The target is coiled-coil domain-containing protein 25: MVFYFTSNVVPSVYTIYMGKDKYENEDLIKYGWPEDIWFHVDKLSSAHVYLRLHKGQTVDDVPKEVLIDCAHLVKANSIQGCKMNNVNVVYTPWTNLKKTADMDVGQIGFHRQKDVFPFQR

The starting nanobody, numbered sequentially rather than by an antibody scheme: EVQLVESGGRLVRTGGSLRLSCAASGSIFGYNIVGWFRQAPGKEREVVALIVRLLSLQSHADFVKGRFTISRDNAKNTVYLQMNSLKPEDTAVYYCAAFNFEGGADYWGQGTQVTVSS

Computed backbone of the complex, before any changes:
């Protein structure tokens, strides 16, 4: 079951979605949209959280308040991460996600490491 | 182990209002996602509204179009669904649910019947 949320911390409301388990996360990786931004807790197990950008936006256009909502959501949905005072969250365009046939369920790579951005929360 | 008990379901006329309550025997707010679902006869169970632990993020199904509001009272360990402008299509059994992420046990209430008469 995919969970959908709305962030209204800014007037231009954003849609956020996330998969419940690792098998749904595989489907979301496969069928994502070019304007989606992927969020994950760095180096720990967590939900895969996606932010749908407005048409024409890039990752650089995301308001900081919206980034905070996404980071909090993914942190809250990490068994180990939710217990830490600070975690590193990483985010990158969905188009930068690399999933090859030799990867296991739950594994993900990136086409360009330079396009993976840190956000500490 | 958490037990969830819904209450407040009843017969109400079209255009009316109703507030559903979900009381938990354990801390419901230790769960990442808590919310309301409904199931009408012959239909699949569907999401009505969700609330995320410790966040202002909420979700409401498109079919409610701002008519329903989810809220919580941490002191009472209770989640509410305020239902306004009720329609016959809202007739269903309403369930409270609490979810952990990554395969933790999910908890469901027994449901409370809401019937909206024309």
């Amino acid at each position: 079951m995919v969970f959908y949320f709305t962030s209204n911390v800014v007037p231009s409301v954003y849609t956020i979605y996330m998969g419940k388990d690792k098998y749904e996360n595989e489907d979301l990786i496969k069928y994502g949209w070019p304007e989606d931004i992927w969020f994950h807790v760095d180096k720990l197990s967590s939900a895969h959280v996606y932010l749908r950008l407005h048409k024409g936006q890039t990752v650089d256009d995301v308001p900081k308040e919206v980034l905070i909502d996404c980071a909090h959501l993914v942190k809250a949905n990490s068994i180990q991460g939710c217990k830490m005072n600070n975690v590193n969250v990483v985010y990158t365009p969905w188009t930068n996600l690399k999933k090859t046939a030799d990867m296991d369920v739950g594994q993900i790579g990136f086409h360009r490491q330079k396009d993976v951005f840190p956000f500490q929360r | 182990e958490v037990q969830l008990v819904e209450s407040g379901g009843r017969l109400v006329r079209t255009g009316g209002s109703l507030r559903l309550s979900c009381a938990a025997s354990g801390s419901i707010f230790g769960y990442n996602i808590v919310g309301w679902f409904r199931q009408a006869p012959g239909k699949e169970r569907e999401v009505v509204a969700l609330i995320v632990r410790l966040l202002s993020l909420q979700s409401h199904a498109d079919f409610v179009k701002g008519r329903f509001t989810i809220s919580r009272d941490n002191a009472k360990n209770t989640v509410y669904l305020q239902m306004n402008s009720l329609k016959p299509e809202d007739t269903a059994v309403y369930y409270c649910a609490a979810f952990n992420f990554e395969g933790g046990a999910d908890y469901w209430g027994q449901g409370t019947q809401v019937t909206v008469s024309s």

All structures and outcomes here are computed by a structure prediction model rather than measured, and real binding may differ.

The first variant carries D106S in the binder's CDR3, where D106 forms a salt bridge with target K20. Predicted affinity falls, and the starting design remains the incumbent. S106 makes no lasting contact with the target, probably because serine is both too short to reach the lysine and without the charge to attract it.

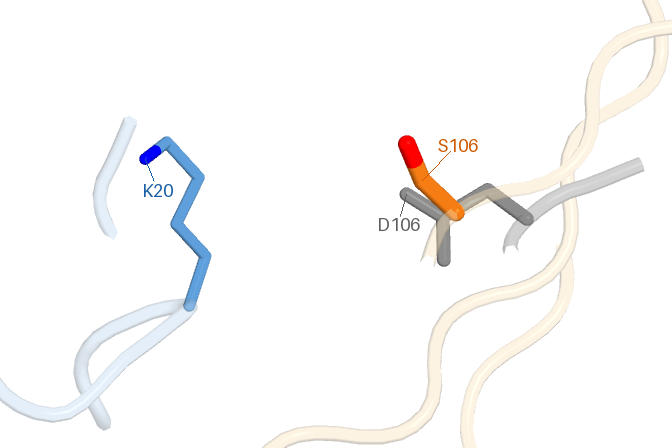
D106S beside target K20, with the old side chain in gray, the new one in orange and the target in blue. Each close-up shows one of several predicted models, with close polar atoms joined by dashes; the text follows the consensus of the predictions, so the two can differ.

The next variant pairs Q58A in CDR2 with F101Y in CDR3. Binder Q58 shares a backbone hydrogen bond with target T6, and F101 rests against target K20, S46, A47 and N77. The pair is computed to be favorable, so both mutations are kept. A58 preserves the backbone bond, which needs no side chain. Y101 retains the ring's contacts, also touches target D21, and hydrogen-bonds to target N25 and the S46 backbone. The added hydroxyl is a plausible cause, though this variant cannot separate the two mutations.

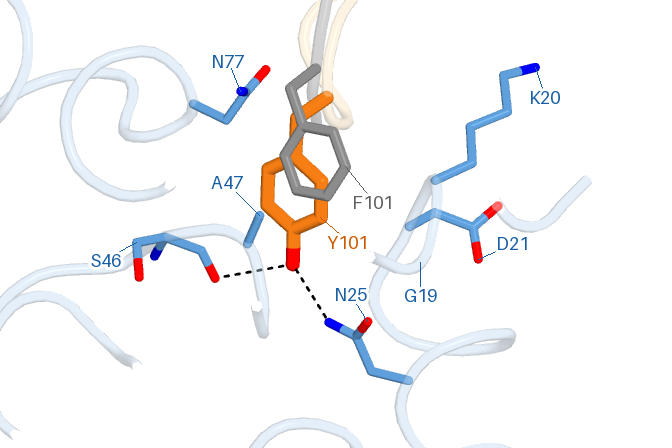
F101Y among target G19, K20, D21, N25, S46, A47 and N77.

In CDR1, I33N replaces an isoleucine that lies against target F3, F5 and M18. Predicted affinity rises, and N33 joins the incumbent. The asparagine gives up that hydrophobic packing for a hydrogen bond to target N77. Meanwhile, binder F37 and V47 meet target F3 and binder F99 meets target K20, although binder L57 leaves target F5 and A58 loses its backbone bond. The gain may reflect both the new polar contact and this wider resettling.

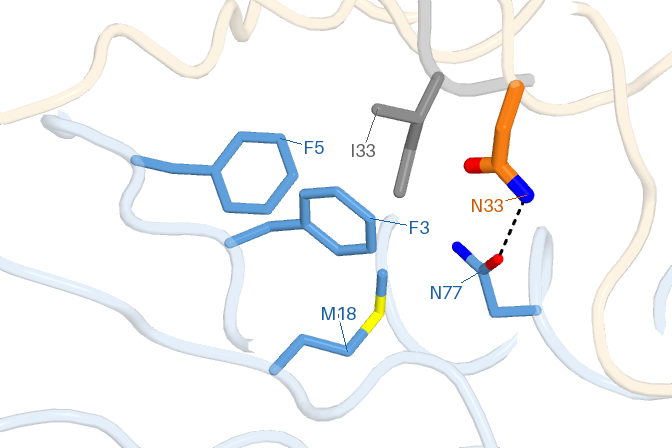
I33N with target F3, F5, M18 and N77.

A58Q and E102I are then made together. Binder A58 only grazes target Y4, F5 and T6, while E102 in CDR3 lies against target D21 and K22 and hydrogen-bonds to the K22 backbone. This variant is a far poorer predicted binder, and neither mutation is kept. Q58 stays as peripheral as the alanine, I102 sits against target S45 and I79, and binder Y101 loses its bond to the target S46 backbone. The lost CDR3 hydrogen bonds are a likely cost, but a double mutation cannot assign the blame.

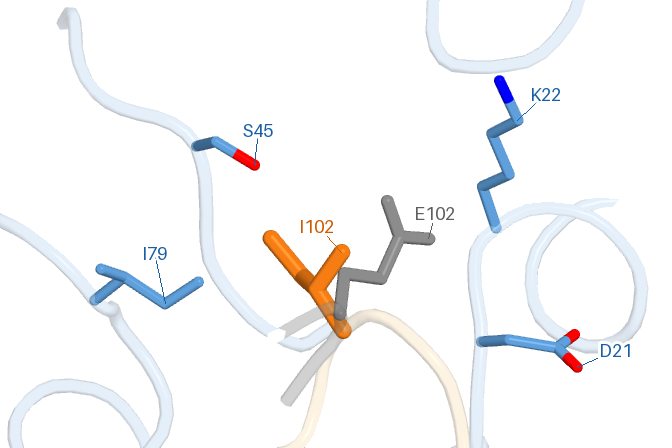
E102I with target D21, K22, S45 and I79.

Y101F removes the hydroxyl from the binder tyrosine that bonds to target N25 and the S46 backbone. Predicted binding is reduced, so Y101 stays. The phenylalanine still touches target K20, D21, S46, A47 and N77, but makes neither hydrogen bond. With the packing partners unchanged, the comparison suggests that the hydroxyl itself contributes.

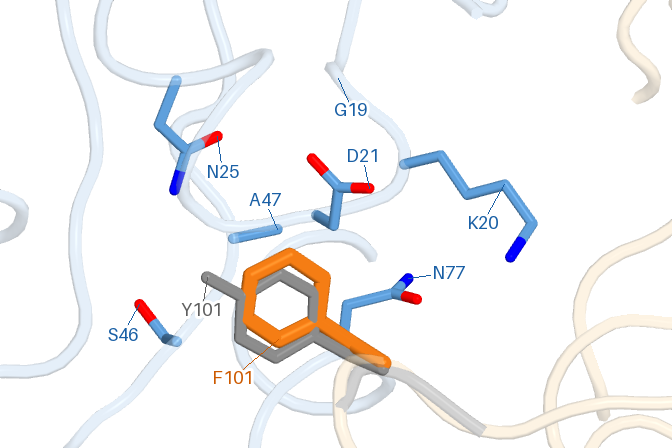
Y101F among target G19, K20, D21, N25, S46, A47 and N77.

E102I now appears alone, replacing the glutamate that contacts target D21 and K22. It is predicted to destabilize the complex greatly, and the incumbent stands. The model cannot place this variant with confidence, so its contacts cannot be interpreted. The mutation is nonetheless sufficient for a large loss without A58Q, perhaps because an isoleucine side chain cannot hydrogen-bond to this polar stretch of the target.

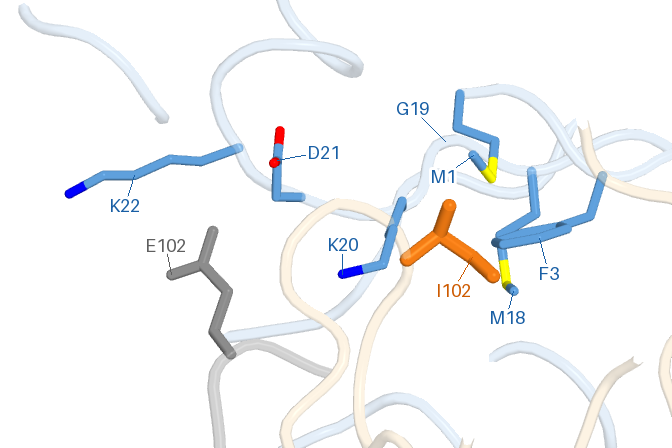
E102I, with the variant laid onto the incumbent's pose, near target M1, F3, M18, G19, K20, D21 and K22.

N100S alters a CDR3 residue that has no consistent contact with the target. The mutation is computed to be unfavorable and is dropped. S100 has no such contact either, so the interface contacts do not explain the result. An effect on the shape of the loop is one possibility.

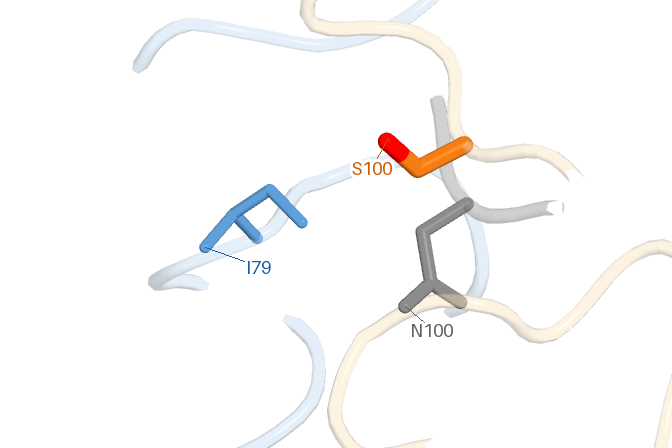
N100S with target I79.

In CDR2, S59M replaces a serine that hydrogen-bonds to the backbone of target Y4 and touches target F5. Predicted affinity falls sharply, leaving S59 in place. Methionine lies against target F3, Y4 and F5 without the hydrogen bond, and binder L57 loses contact with target S7 and D69. A small polar residue seems to suit this close approach to the target's strand, where a longer one may disturb its neighbors.

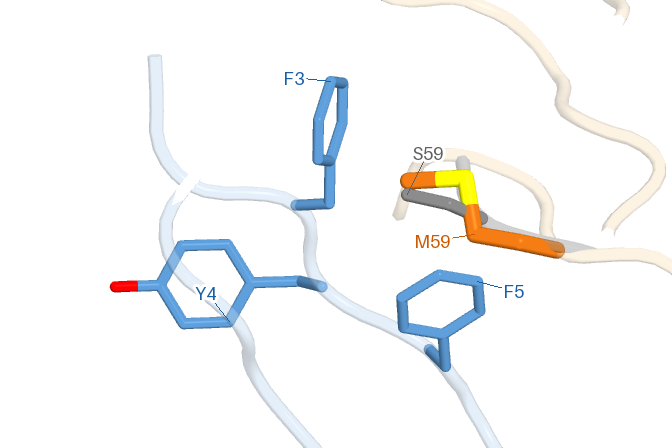
S59M beside target F3, Y4 and F5.

N33Q adds a methylene group to the CDR1 side chain that bonds to target N77. The result is a much poorer predicted binder, and N33 is retained. No reliable binding geometry emerges, so any explanation is tentative. Since glutamine offers the same amide as asparagine, the position may depend on reach as well as polarity.

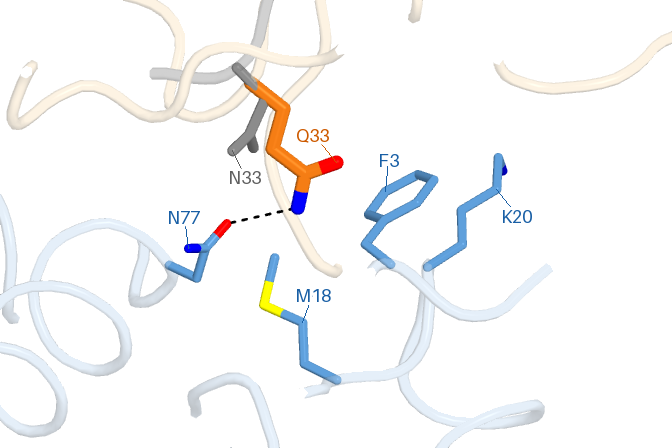
N33Q with target F3, M18, K20 and N77.

L50I swaps a CDR2 leucine, which rests on target F3, for its isomer. Predicted binding is reduced, and the incumbent keeps L50. Isoleucine touches both target F3 and F5, but binder F37 loses its contact with F3. Branching closer to the backbone may disrupt the packing that neighboring binder residues share around that ring.

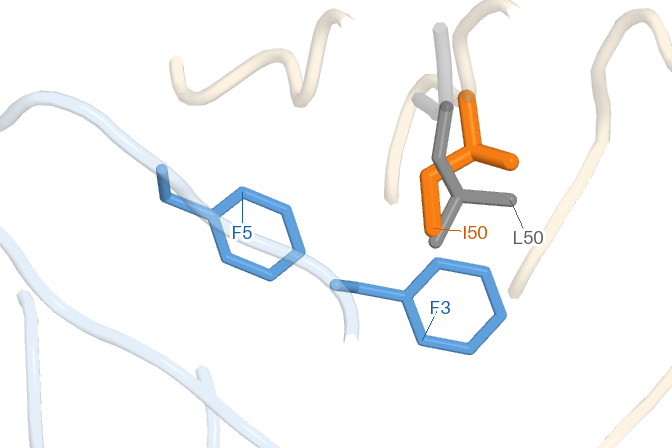
L50I beside target F3 and F5.

Another variant combines N33I with E102I, replacing the binder residues that hydrogen-bond to target N77 and the K22 backbone, respectively. Together they are computed to be strongly unfavorable, and both are discarded. The binder shifts on the target: I33 returns to target F3, F5 and M18, and I102 touches target I79. Binder F37 loses target F3, and V47 loses target M1 and F3. Because E102I is already very costly alone, the share due to N33I is unclear.

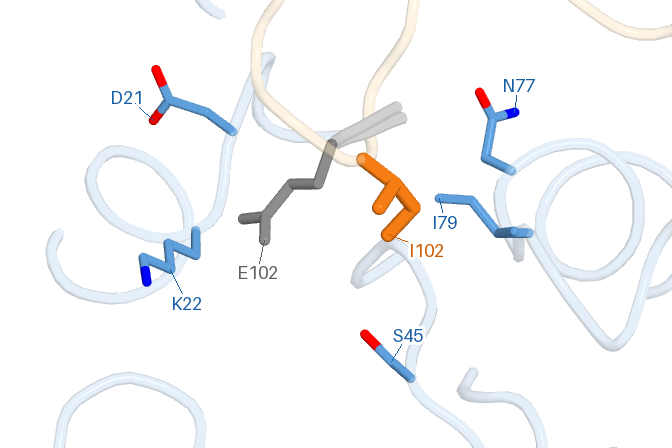
E102I with target D21, K22, S45, N77 and I79.

A58Q by itself restores glutamine where the binder's alanine just brushes target Y4, F5 and T6. It is predicted to stabilize the complex, and this variant becomes the incumbent. Q58 also makes only glancing contact, so its own interactions do not explain the gain. Binder L57 regains target F5 but loses D69, and binder V47 loses target M1. The effect may be indirect, through the conformation of CDR2.

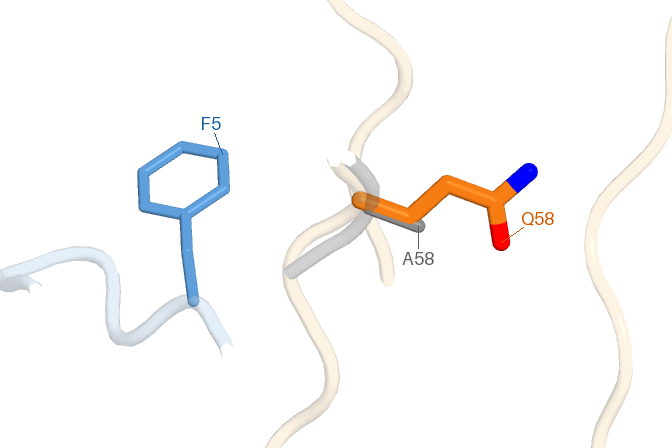
A58Q near target F5.

E102W puts tryptophan in place of the glutamate that, in this incumbent, hydrogen-bonds to the backbone of target K22. Predicted binding is greatly reduced, and E102 stays. The model finds no trustworthy arrangement for the complex. Taken with E102I, this suggests that the site favors a flexible polar or charged side chain over hydrophobic bulk.

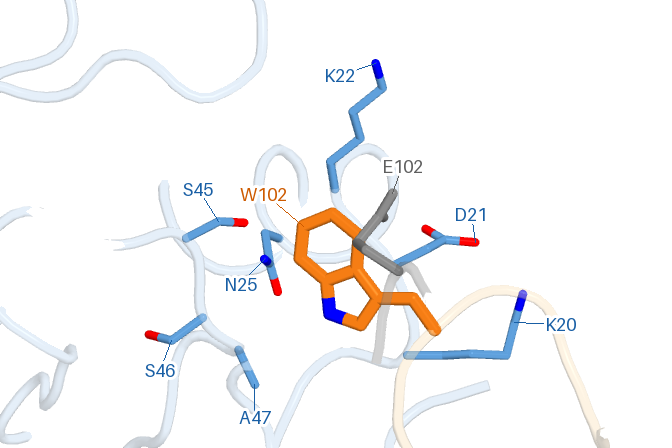
E102W among target K20, D21, K22, N25, S45, S46 and A47.

Y101W enlarges the binder's aromatic residue that sits among target K20, D21, S46, A47 and N77 and bonds to N25. Predicted affinity falls, so the tyrosine is kept. Tryptophan holds the same packing partners, adds target K22, S45 and I79, and bonds to the K20 backbone instead of N25. Binder L57 also gains target D69, and E102 gains target I79. The broader contact apparently fails to make up for the tyrosine's fit and its bond to N25.

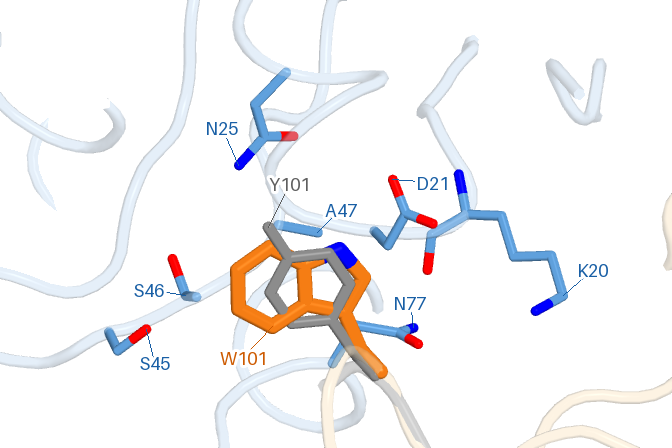
Y101W among target K20, D21, N25, S45, S46, A47 and N77.

L55E introduces a charge in CDR2, where leucine lies against H72 and L73 on a target helix. The mutation is computed to be highly unfavorable and is not carried forward. E55 makes no stable target contact, although binder V47 regains target M1. Glutamate probably prefers water to burial against this patch, leaving the leucine's packing unreplaced.

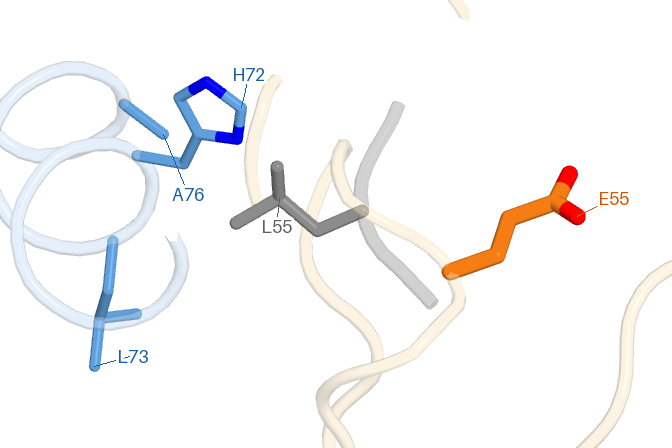
L55E beside target H72, L73 and A76.

Y101M substitutes a flexible chain for the ring that contacts target K20, D21, S46, A47 and N77 and bonds to N25. Predicted affinity falls steeply, and the incumbent holds. Methionine touches only target M18, K20 and N77, while binder E102 trades its bond to the target K22 backbone for one to S45. As phenylalanine and tryptophan cost less, an aromatic ring likely helps to fill this site and position the neighboring glutamate.

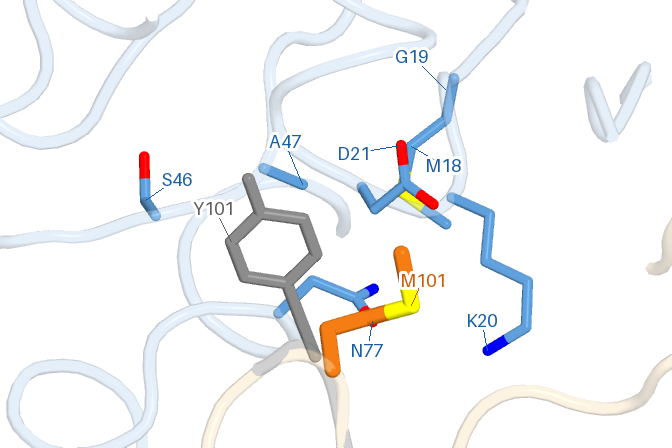
Y101M among target M18, G19, K20, D21, S46, A47 and N77.

The best design of the series differs from the start by I33N and F101Y, with position 58 back to glutamine. It is a far better predicted binder than the start, and its interface is modeled with confidence.

Its sequence: EVQLVESGGRLVRTGGSLRLSCAASGSIFGYNNVGWFRQAPGKEREVVALIVRLLSLQSHADFVKGRFTISRDNAKNTVYLQMNSLKPEDTAVYYCAAFNYEGGADYWGQGTQVTVSS

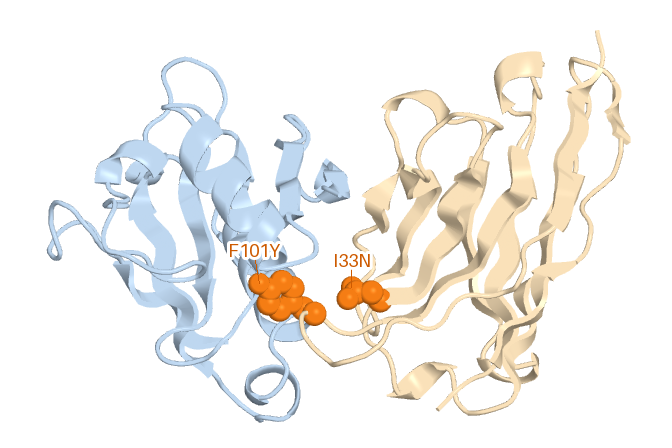
The whole final complex, with the target in pale blue, the binder in pale orange and the side chains that differ from the start as orange spheres.

The predictions favor a binder that covers the target's N-terminal strand and the helix bearing H72 and L73 with hydrophobic side chains. Binder F37, V47, L50 and F99 gather around target F3, binder V52 and L57 cover target F5 and L73, and binder L55 rests on that helix. Of these, only L50 and L55 are varied here, and leucine is preferred at both. Binder S59 and the H60 backbone hydrogen-bond to the backbone of target Y4, and position 59 appears to need a small polar residue. Beside it, glutamine is favored over alanine at 58 despite making little contact.

Around target K20, N25 and N77, the predictions favor precisely placed polar groups. On the binder, these are asparagine at 33 for target N77, tyrosine at 101 for ring packing and a bond to target N25, glutamate at 102 for the target K22 backbone, and aspartate at 106 for target K20. The predictions argue against hydrophobic replacements at 102, losing the ring at 101, longer side chains at 33 or 59, and a negative charge at 55, and less strongly against serine at 100 or 106. Touching more of the target brings no predicted benefit at 59 or 101 when it costs a well-placed hydrogen bond.